Client: The target is a bacterial cytochrome c, with this sequence: MIAARSMLFAAMLLIATSSLRADPRTDYLLHCSGCHLPDGTGHSPQVPTLHDVIGRLVAEPAGRSYIVRVPGASQVPIDDKRLTELVNWILTEFNSDTLPENFRLLTEREVKRARDEVLADPARYRAENFPDY

The starting minibinder is: SIKEKLQIMYDILKIAIIAGYLSLGGDDKEEILDLFENGSKNPEEGMKLNKEKQKIPKKNPLFFSILFFIMKIFL

Folding the sequences together gives this model.
Amino acid sequence: MIAARSMLFAAMLLIATSSLRADPRTDYLLHCSGCHLPDGTGHSPQVPTLHDVIGRLVAEPAGRSYIVRVPGASQVPIDDKRLTELVNWILTEFNSDTLPENFRLLTEREVKRARDEVLADPARYRAENFPDY
Amino acid sequence: SIKEKLQIMYDILKIAIIAGYLSLGGDDKEEILDLFENGSKNPEEGMKLNKEKQKIPKKNPLFFSILFFIMKIFL
């Protein structure tokens, strides 16, 4: 009967729409791993590692915004909610040893604000504001 | 470990993207294969790879939604 086919097709559509809810791992592999590699290590010095250093940077408010203000993060073609989940995943997954003890996840509001303040020269901004990193 | 899971997911995604390139027509095959091979060695190729990786899922959204769901469940 067509009812069984319709229910299977509807179930597949429901599964497909559920899959549109982000998994930060697939967002990372799709949008970031070409430059930062699947393991987050990058190509020093041109593409900095995502390990350890950004966990230290986010101890400072300017560092929390900086990691989103870089064009490689701010201009990823996903909405603010997905980008927030992605950046927090990068922080917790690649930076667990260097995050501050009282680290709080970035908020969607912080990420939205930082995306409006994209850095034209992120390397210069980093050198001027985080010289020890 | 997360490193091993990411590598498995990357390999699956790579195969699916290469298959999508093959279905679009032949002369892009060698380009995408070279980008996957060289992207881990060169930042400029890595940026090109990111752009190319996004094209195939945009053209095949249902297939990649199912693939991402399966990977999320099993990995």

Consultant: All the structures and binding outcomes we discuss are computed predictions rather than measurements.

Client: What does Gly46Trp do in the binder's third helix?

Consultant: It brings a large predicted loss. Gly46 lightly touches the target's Gly34 and Cys35, and with tryptophan there is no reliable binding arrangement. Glycine has no side chain and lets helices approach closely, so there is probably no room for a bulky ring.

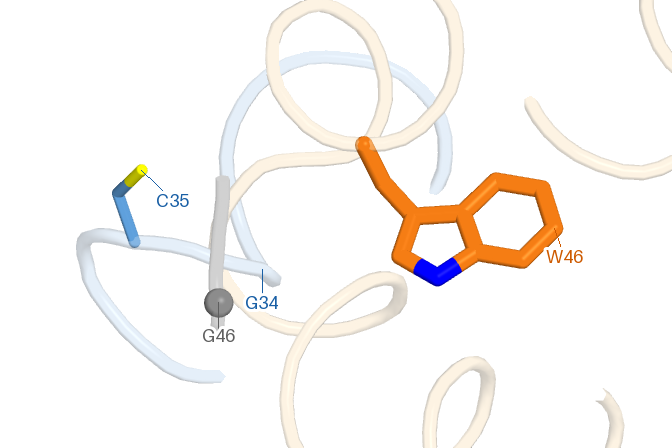
Gly46Trp is overlaid on the earlier pose near target Gly34 and Cys35, with the old residue gray, the new orange and the target blue. The close-ups each come from a single predicted structure, whose polar contacts are dashed; only those that persist from model to model count as bonds in the text.

Client: And Glu45Lys, next door?

Consultant: It is predicted to be strongly deleterious. Glu45 has no steady contact with the target, yet reversing its charge leaves the binder without a convincing placement. The contacts do not explain this.

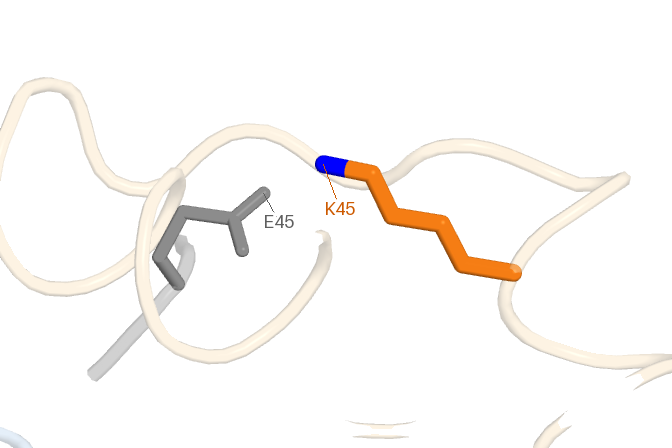
Glu45Lys is overlaid on the earlier pose, with no target residue close enough to draw.

Client: How about Leu13Tyr, Pro43Val and Lys53Trp together?

Consultant: That design shows a large predicted loss. Originally, Leu13 rests against target Leu29 and Leu30, and Pro43 against target Gln46 and Val47. Lys53 lies along target Leu30 and hydrogen-bonds to Ser33 and the Leu29 backbone. The variant has no dependable pose. Two larger rings may crowd the same leucine patch, but no single mutation can be blamed.

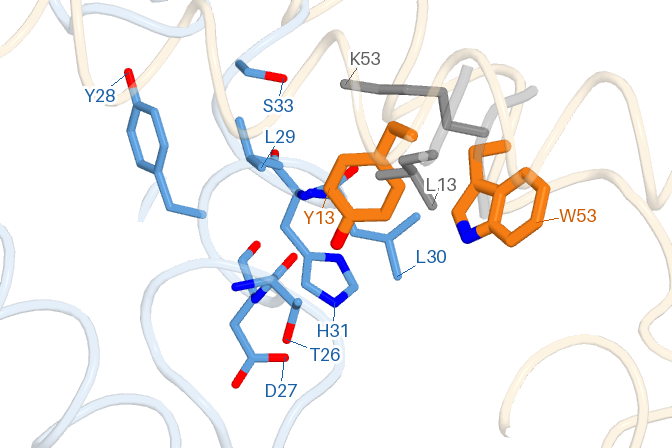
Leu13Tyr and Lys53Trp are overlaid on the earlier pose near target Leu29, Leu30 and Ser33.

Client: What happens with Tyr10Phe in the first helix?

Consultant: The predicted loss is large. Tyr10 packs against target Leu29 and Pro38, whereas the phenylalanine design cannot be placed with confidence. Only the hydroxyl is removed, which suggests that it matters, although no hydrogen bond is evident to explain why.

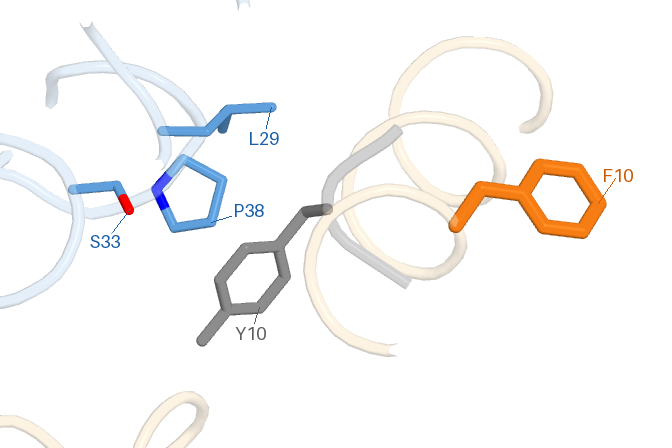
Tyr10Phe is overlaid on the earlier pose beside target Leu29, Ser33 and Pro38.

Client: And Pro57Val in the third helix?

Consultant: It gives a large predicted gain. Both residues only graze target Leu30, but contacts appear elsewhere: binder Ser40 forms a backbone-to-backbone hydrogen bond with target Gly34, Lys53 bonds to the target's Leu30 backbone, and Gln54 meets target Pro77. Proline disrupts helical hydrogen bonding, so replacing it may let the helix seat better. This design becomes the template, the best so far, on which further mutations are made.

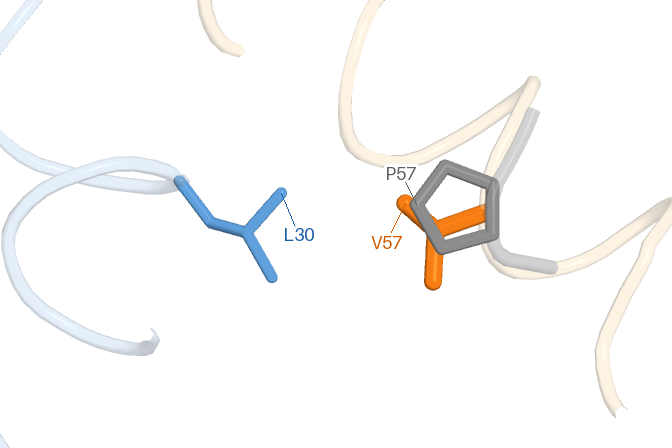
Pro57Val is shown beside target Leu30.

Client: What does Met9Arg do to that template?

Consultant: It is predicted to be deleterious. Met9, in the first helix, lies against target Arg25 and Leu29. Arginine keeps those contacts and adds a salt bridge to target Asp23 and a hydrogen bond to Thr26, but puts its positive charge near Arg25. Binder Leu75 also loses its backbone hydrogen bond to that arginine, and Leu6 leaves target Phe94. Repulsion and lost contacts plausibly outweigh the new bonds.

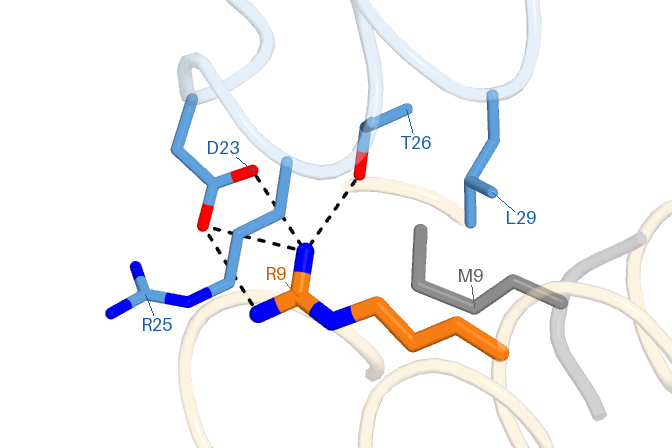
Met9Arg is shown with target Asp23, Arg25, Thr26 and Leu29.

Client: What about Phe69Lys in the fourth helix?

Consultant: A large predicted loss follows. Phe69 sits against target Ile15 and Ser19, while lysine merely brushes Ser19. The binder shifts, gaining contacts with target Leu30 but pulling its Leu6 away from target Arg25, Leu29 and Trp89. A charged side chain seems poorly suited to this partly hydrophobic spot.

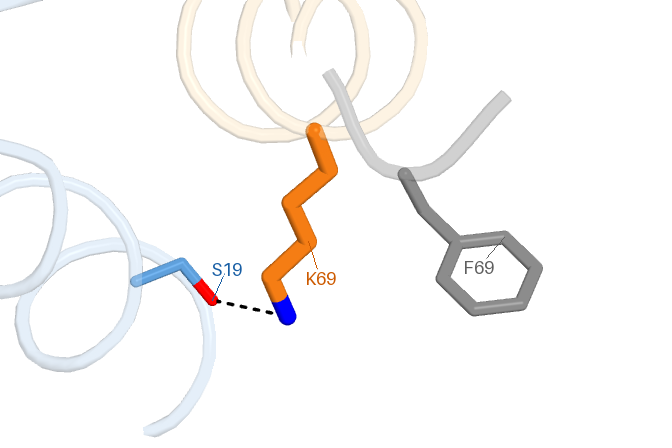
Phe69Lys is shown near target Ser19, with the old binder overlaid on the new pose.

Client: And Glu31Lys in the second helix?

Consultant: This is predicted to be strongly deleterious too. Neither residue contacts the target steadily, yet the pose moves. Binder Phe36 and Asn50 reach target Leu30, while Leu6 again loses target Arg25, Leu29 and Trp89. The charge reversal may act indirectly, since nothing local accounts for the shift.

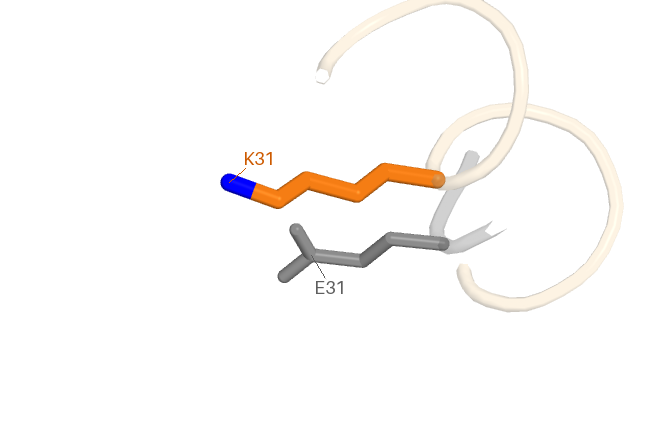
Glu31Lys is shown with the old binder overlaid on the new pose and no target residue near enough to draw.

Client: How does Lys41Arg fare in the same helix?

Consultant: It produces a large predicted loss. Lys41 leans on target His43, and arginine keeps that contact while adding packing and a hydrogen bond with target Gln46. However, binder Leu6 loses target Leu29, Lys53 loses its bond to the target's Leu30 backbone, and Gln54 loses target Pro77. The local addition may come at the expense of the wider fit.

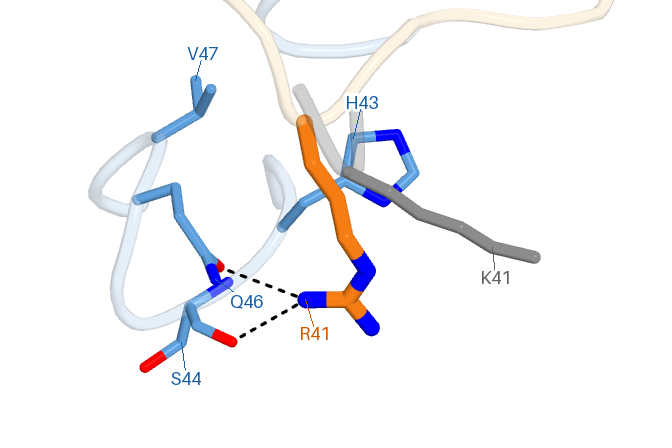
Lys41Arg is shown with target His43, Ser44, Gln46 and Val47.

Client: What about combining Ile2Glu, Gln7Lys and Glu45Lys?

Consultant: The combination is predicted to be beneficial, and all three join Val57 in the template. In the first helix, position 2 trades packing against target Glu93 for a salt bridge with Arg25. Position 7 gives up a faint contact with target Pro38, and position 45 still has no steady partner. Binder Leu6 loses target Arg25 and Phe94, and Ser40 loses its backbone bond. The salt bridge may help, but its effect is not isolated. Glu45Lys, damaging alone in the starting design, is tolerated in this setting.

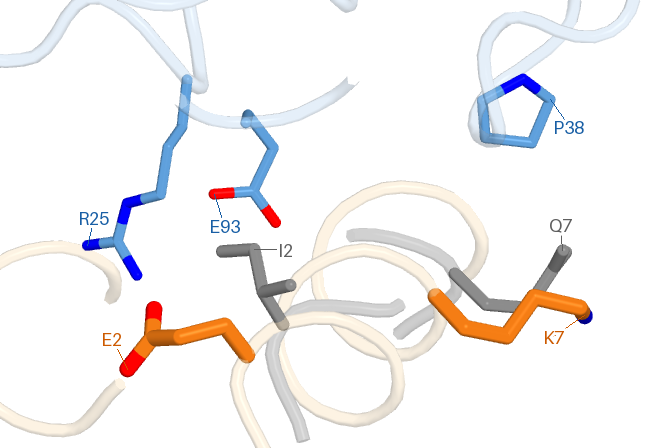
Ile2Glu and Gln7Lys are shown with target Arg25, Pro38 and Glu93.

Client: What does Phe69Val do on this template?

Consultant: It is predicted to be neutral, so Phe69 stays. Valine preserves the contact with target Ser19, while binder Leu6 picks up target Arg25 and Leu13 picks up target Leu30. An aromatic ring appears unnecessary here.

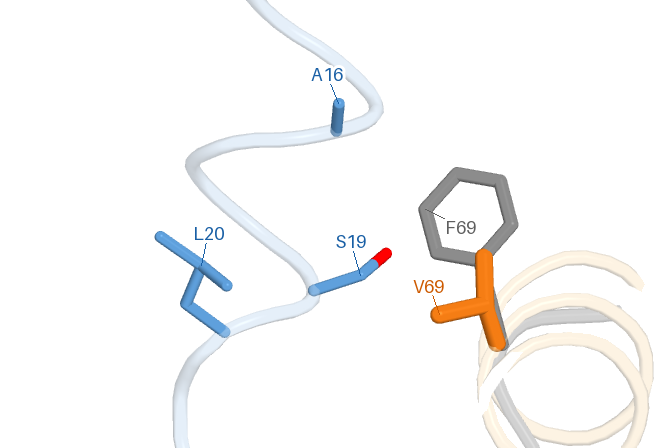
Phe69Val is shown with target Ala16, Ser19 and Leu20.

Client: And Tyr10Leu with Lys41Tyr and Ser65Leu?

Consultant: Together they cause a large predicted loss. In the template, Tyr10 contacts target Leu29 and Pro38, Lys41 contacts target His43, and Ser65 skims target Leu20. The variant has no trustworthy placement. Positions 10 and 41 are each sensitive to other substitutions, so either could contribute.

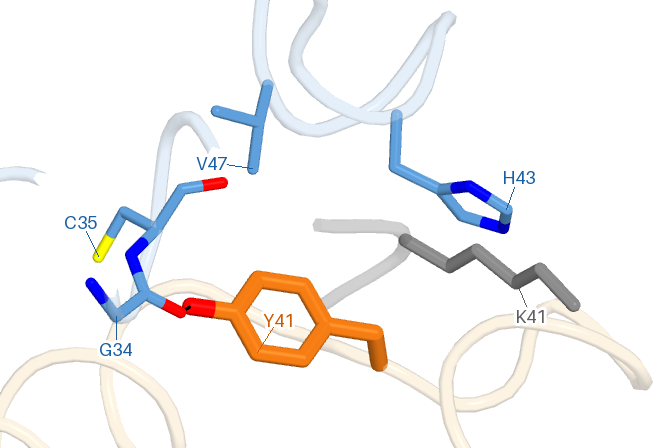
Lys41Tyr is shown with target Gly34, Cys35, His43 and Val47.

Client: How do Glu2Asn, Lys53Arg and Phe69Trp compare?

Consultant: They bring essentially no predicted change, and the template stands. Asn2 gives up the salt bridge to target Arg25 and only grazes Glu93. Arg53 reproduces lysine's hydrogen bonds to target Ser33 and the Leu29 and Leu30 backbones, and Trp69 still meets target Ser19. Binder Leu13 regains target Leu30, and Ser40 regains its backbone bond. The salt bridge may be dispensable, or these other changes may compensate.

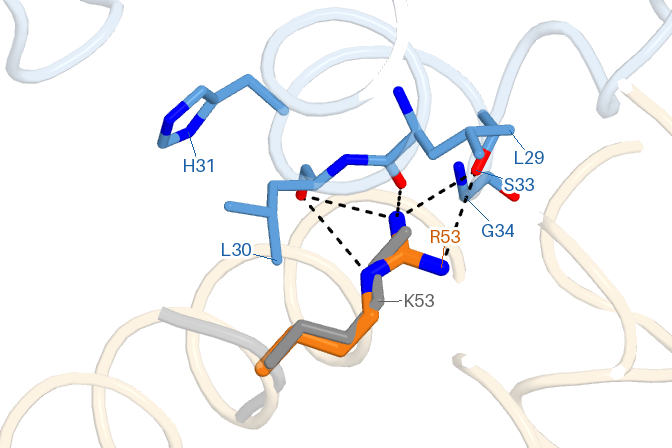
Lys53Arg is shown with target Leu29, Leu30, His31, Ser33 and Gly34.

Client: What about Met9Ile, Pro43Val and Gly46Phe?

Consultant: That set is predicted to be strongly deleterious. No credible pose remains to preserve Met9's contacts with target Arg25 and Leu29, or Pro43's with target Gln46 and Val47. A ring at position 46 may collide with target Gly34 and Cys35, as suspected for tryptophan, though the three effects cannot be separated.

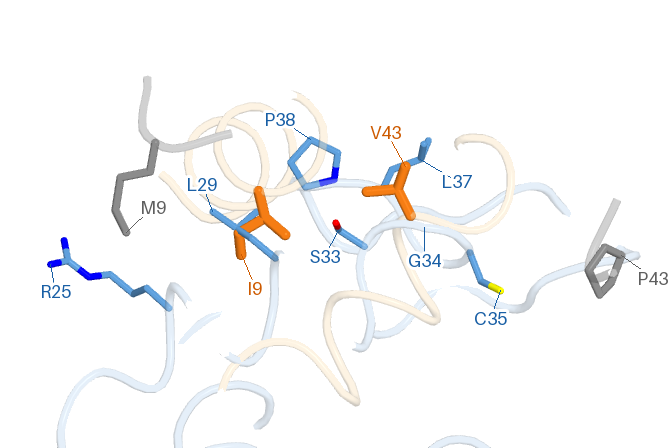
Met9Ile and Pro43Val are overlaid on the earlier pose, with target residues including Arg25, Leu29 and Gly34.

Client: And Ser40Leu in the second helix?

Consultant: The result is a large predicted loss. Ser40 nestles against Leu37 and Gly42 in a target loop, and with leucine the binder's placement becomes uncertain. The space probably suits only a small side chain.

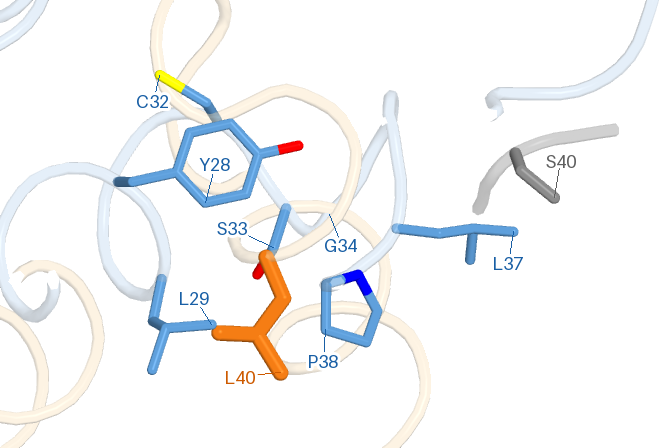
Ser40Leu is overlaid on the earlier pose, with target residues including Gly34, Leu37 and Pro38.

Client: What comes of Met9Gln, Leu13Arg and Phe69Ile?

Consultant: They amount to a large predicted loss. Gln9 keeps target Arg25 but loses Leu29. Arg13 retains target Leu29 and adds a hydrogen bond to Thr26, while Ile69 still touches target Ser19. Elsewhere, binder Glu2 comes near the like-charged target Glu93, and Leu75 loses its bond to target Arg25. Making the first helix's hydrophobic face polar is a plausible cause, though not an isolated one.

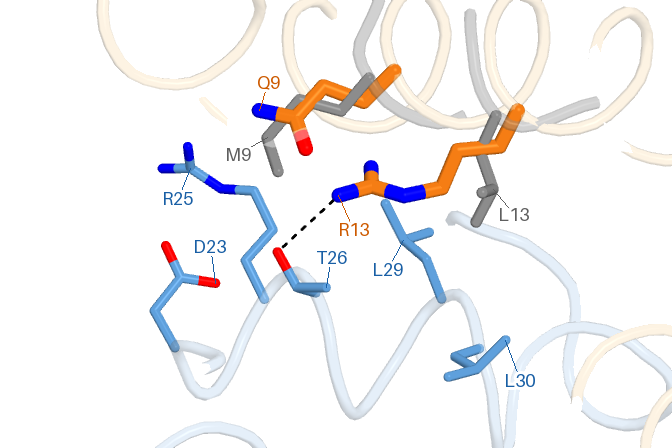
Met9Gln and Leu13Arg are shown with target Asp23, Arg25, Thr26, Leu29 and Leu30.

Client: How about Gln54Glu in the third helix?

Consultant: It is predicted to be neutral and is not carried forward. Glutamate, like glutamine, hydrogen-bonds to target His31 and rests against His31 and Pro77. Their shared shape seems to matter more than charge.

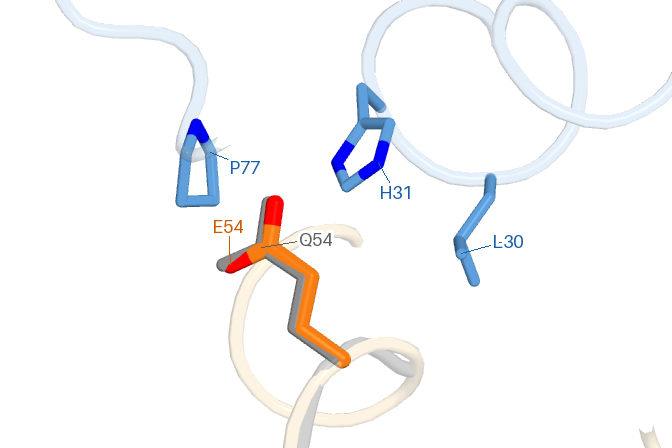
Gln54Glu is shown with target Leu30, His31 and Pro77.

Client: And Lys41Leu?

Consultant: It is predicted to be strongly deleterious. Lysine lies against target His43, while the leucine design has no reliable pose. Since arginine also fares badly, neither positive charge nor hydrophobicity alone seems sufficient, and lysine's slim, flexible shape may matter.

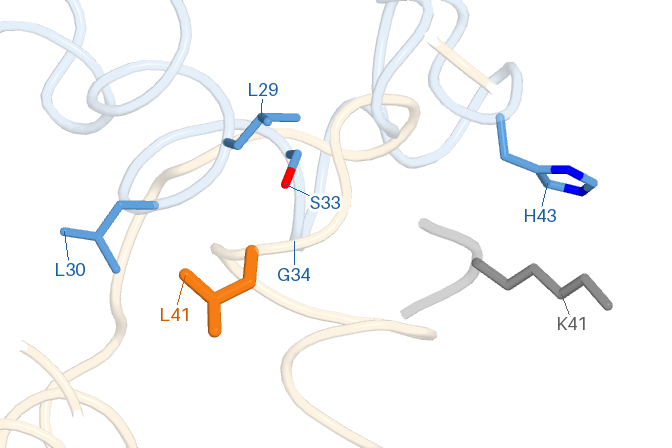
Lys41Leu is overlaid on the earlier pose, with target residues including Ser33, Gly34 and His43.

Client: Which design is best overall?

Consultant: The one carrying Ile2Glu, Gln7Lys, Glu45Lys and Pro57Val. It shows a large predicted gain over the start, and its interface is modelled with confidence.

Its sequence is: SEKEKLKIMYDILKIAIIAGYLSLGGDDKEEILDLFENGSKNPEKGMKLNKEKQKIVKKNPLFFSILFFIMKIFL

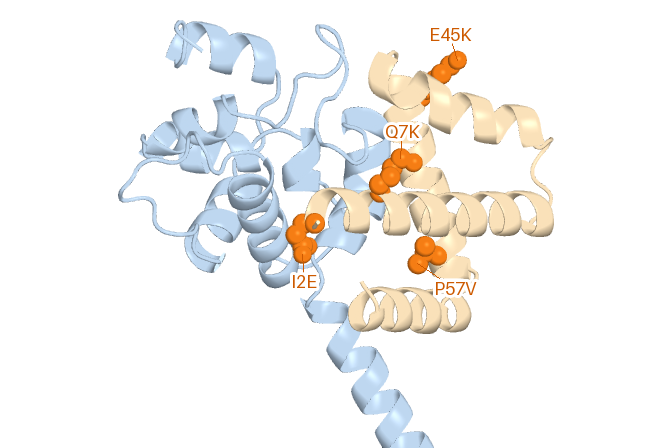
The final complex is shown with the target pale blue, the binder pale orange and side chains that differ from the start as orange spheres.

Client: So what does this target want from a binder?

Consultant: The predictions favor a hydrophobic first-helix face, with Leu6, Met9, Tyr10 and Leu13 gathered around target Leu29, and tyrosine preferred over phenylalanine at 10. The third helix supplies hydrogen bonds from Asn50, Lys53 and Gln54 to the target stretch from Leu29 to Gly34. Arginine at 53 and glutamate at 54 appear acceptable, and valine is much preferred to proline at 57.

They also favor small residues at binder positions 40 and 46, lysine at 41 against target His43, and a hydrophobic side chain at 69, where size seems flexible. Glutamate at 2 can pair with target Arg25, though it may not be essential.

The predictions argue against bulk where the chains approach closely, positive charge at binder positions 9 or 69, and charge reversal at binder Glu31, even though it has no steady target contact. An added hydrogen bond or salt bridge is not expected to help if it costs the surrounding fit.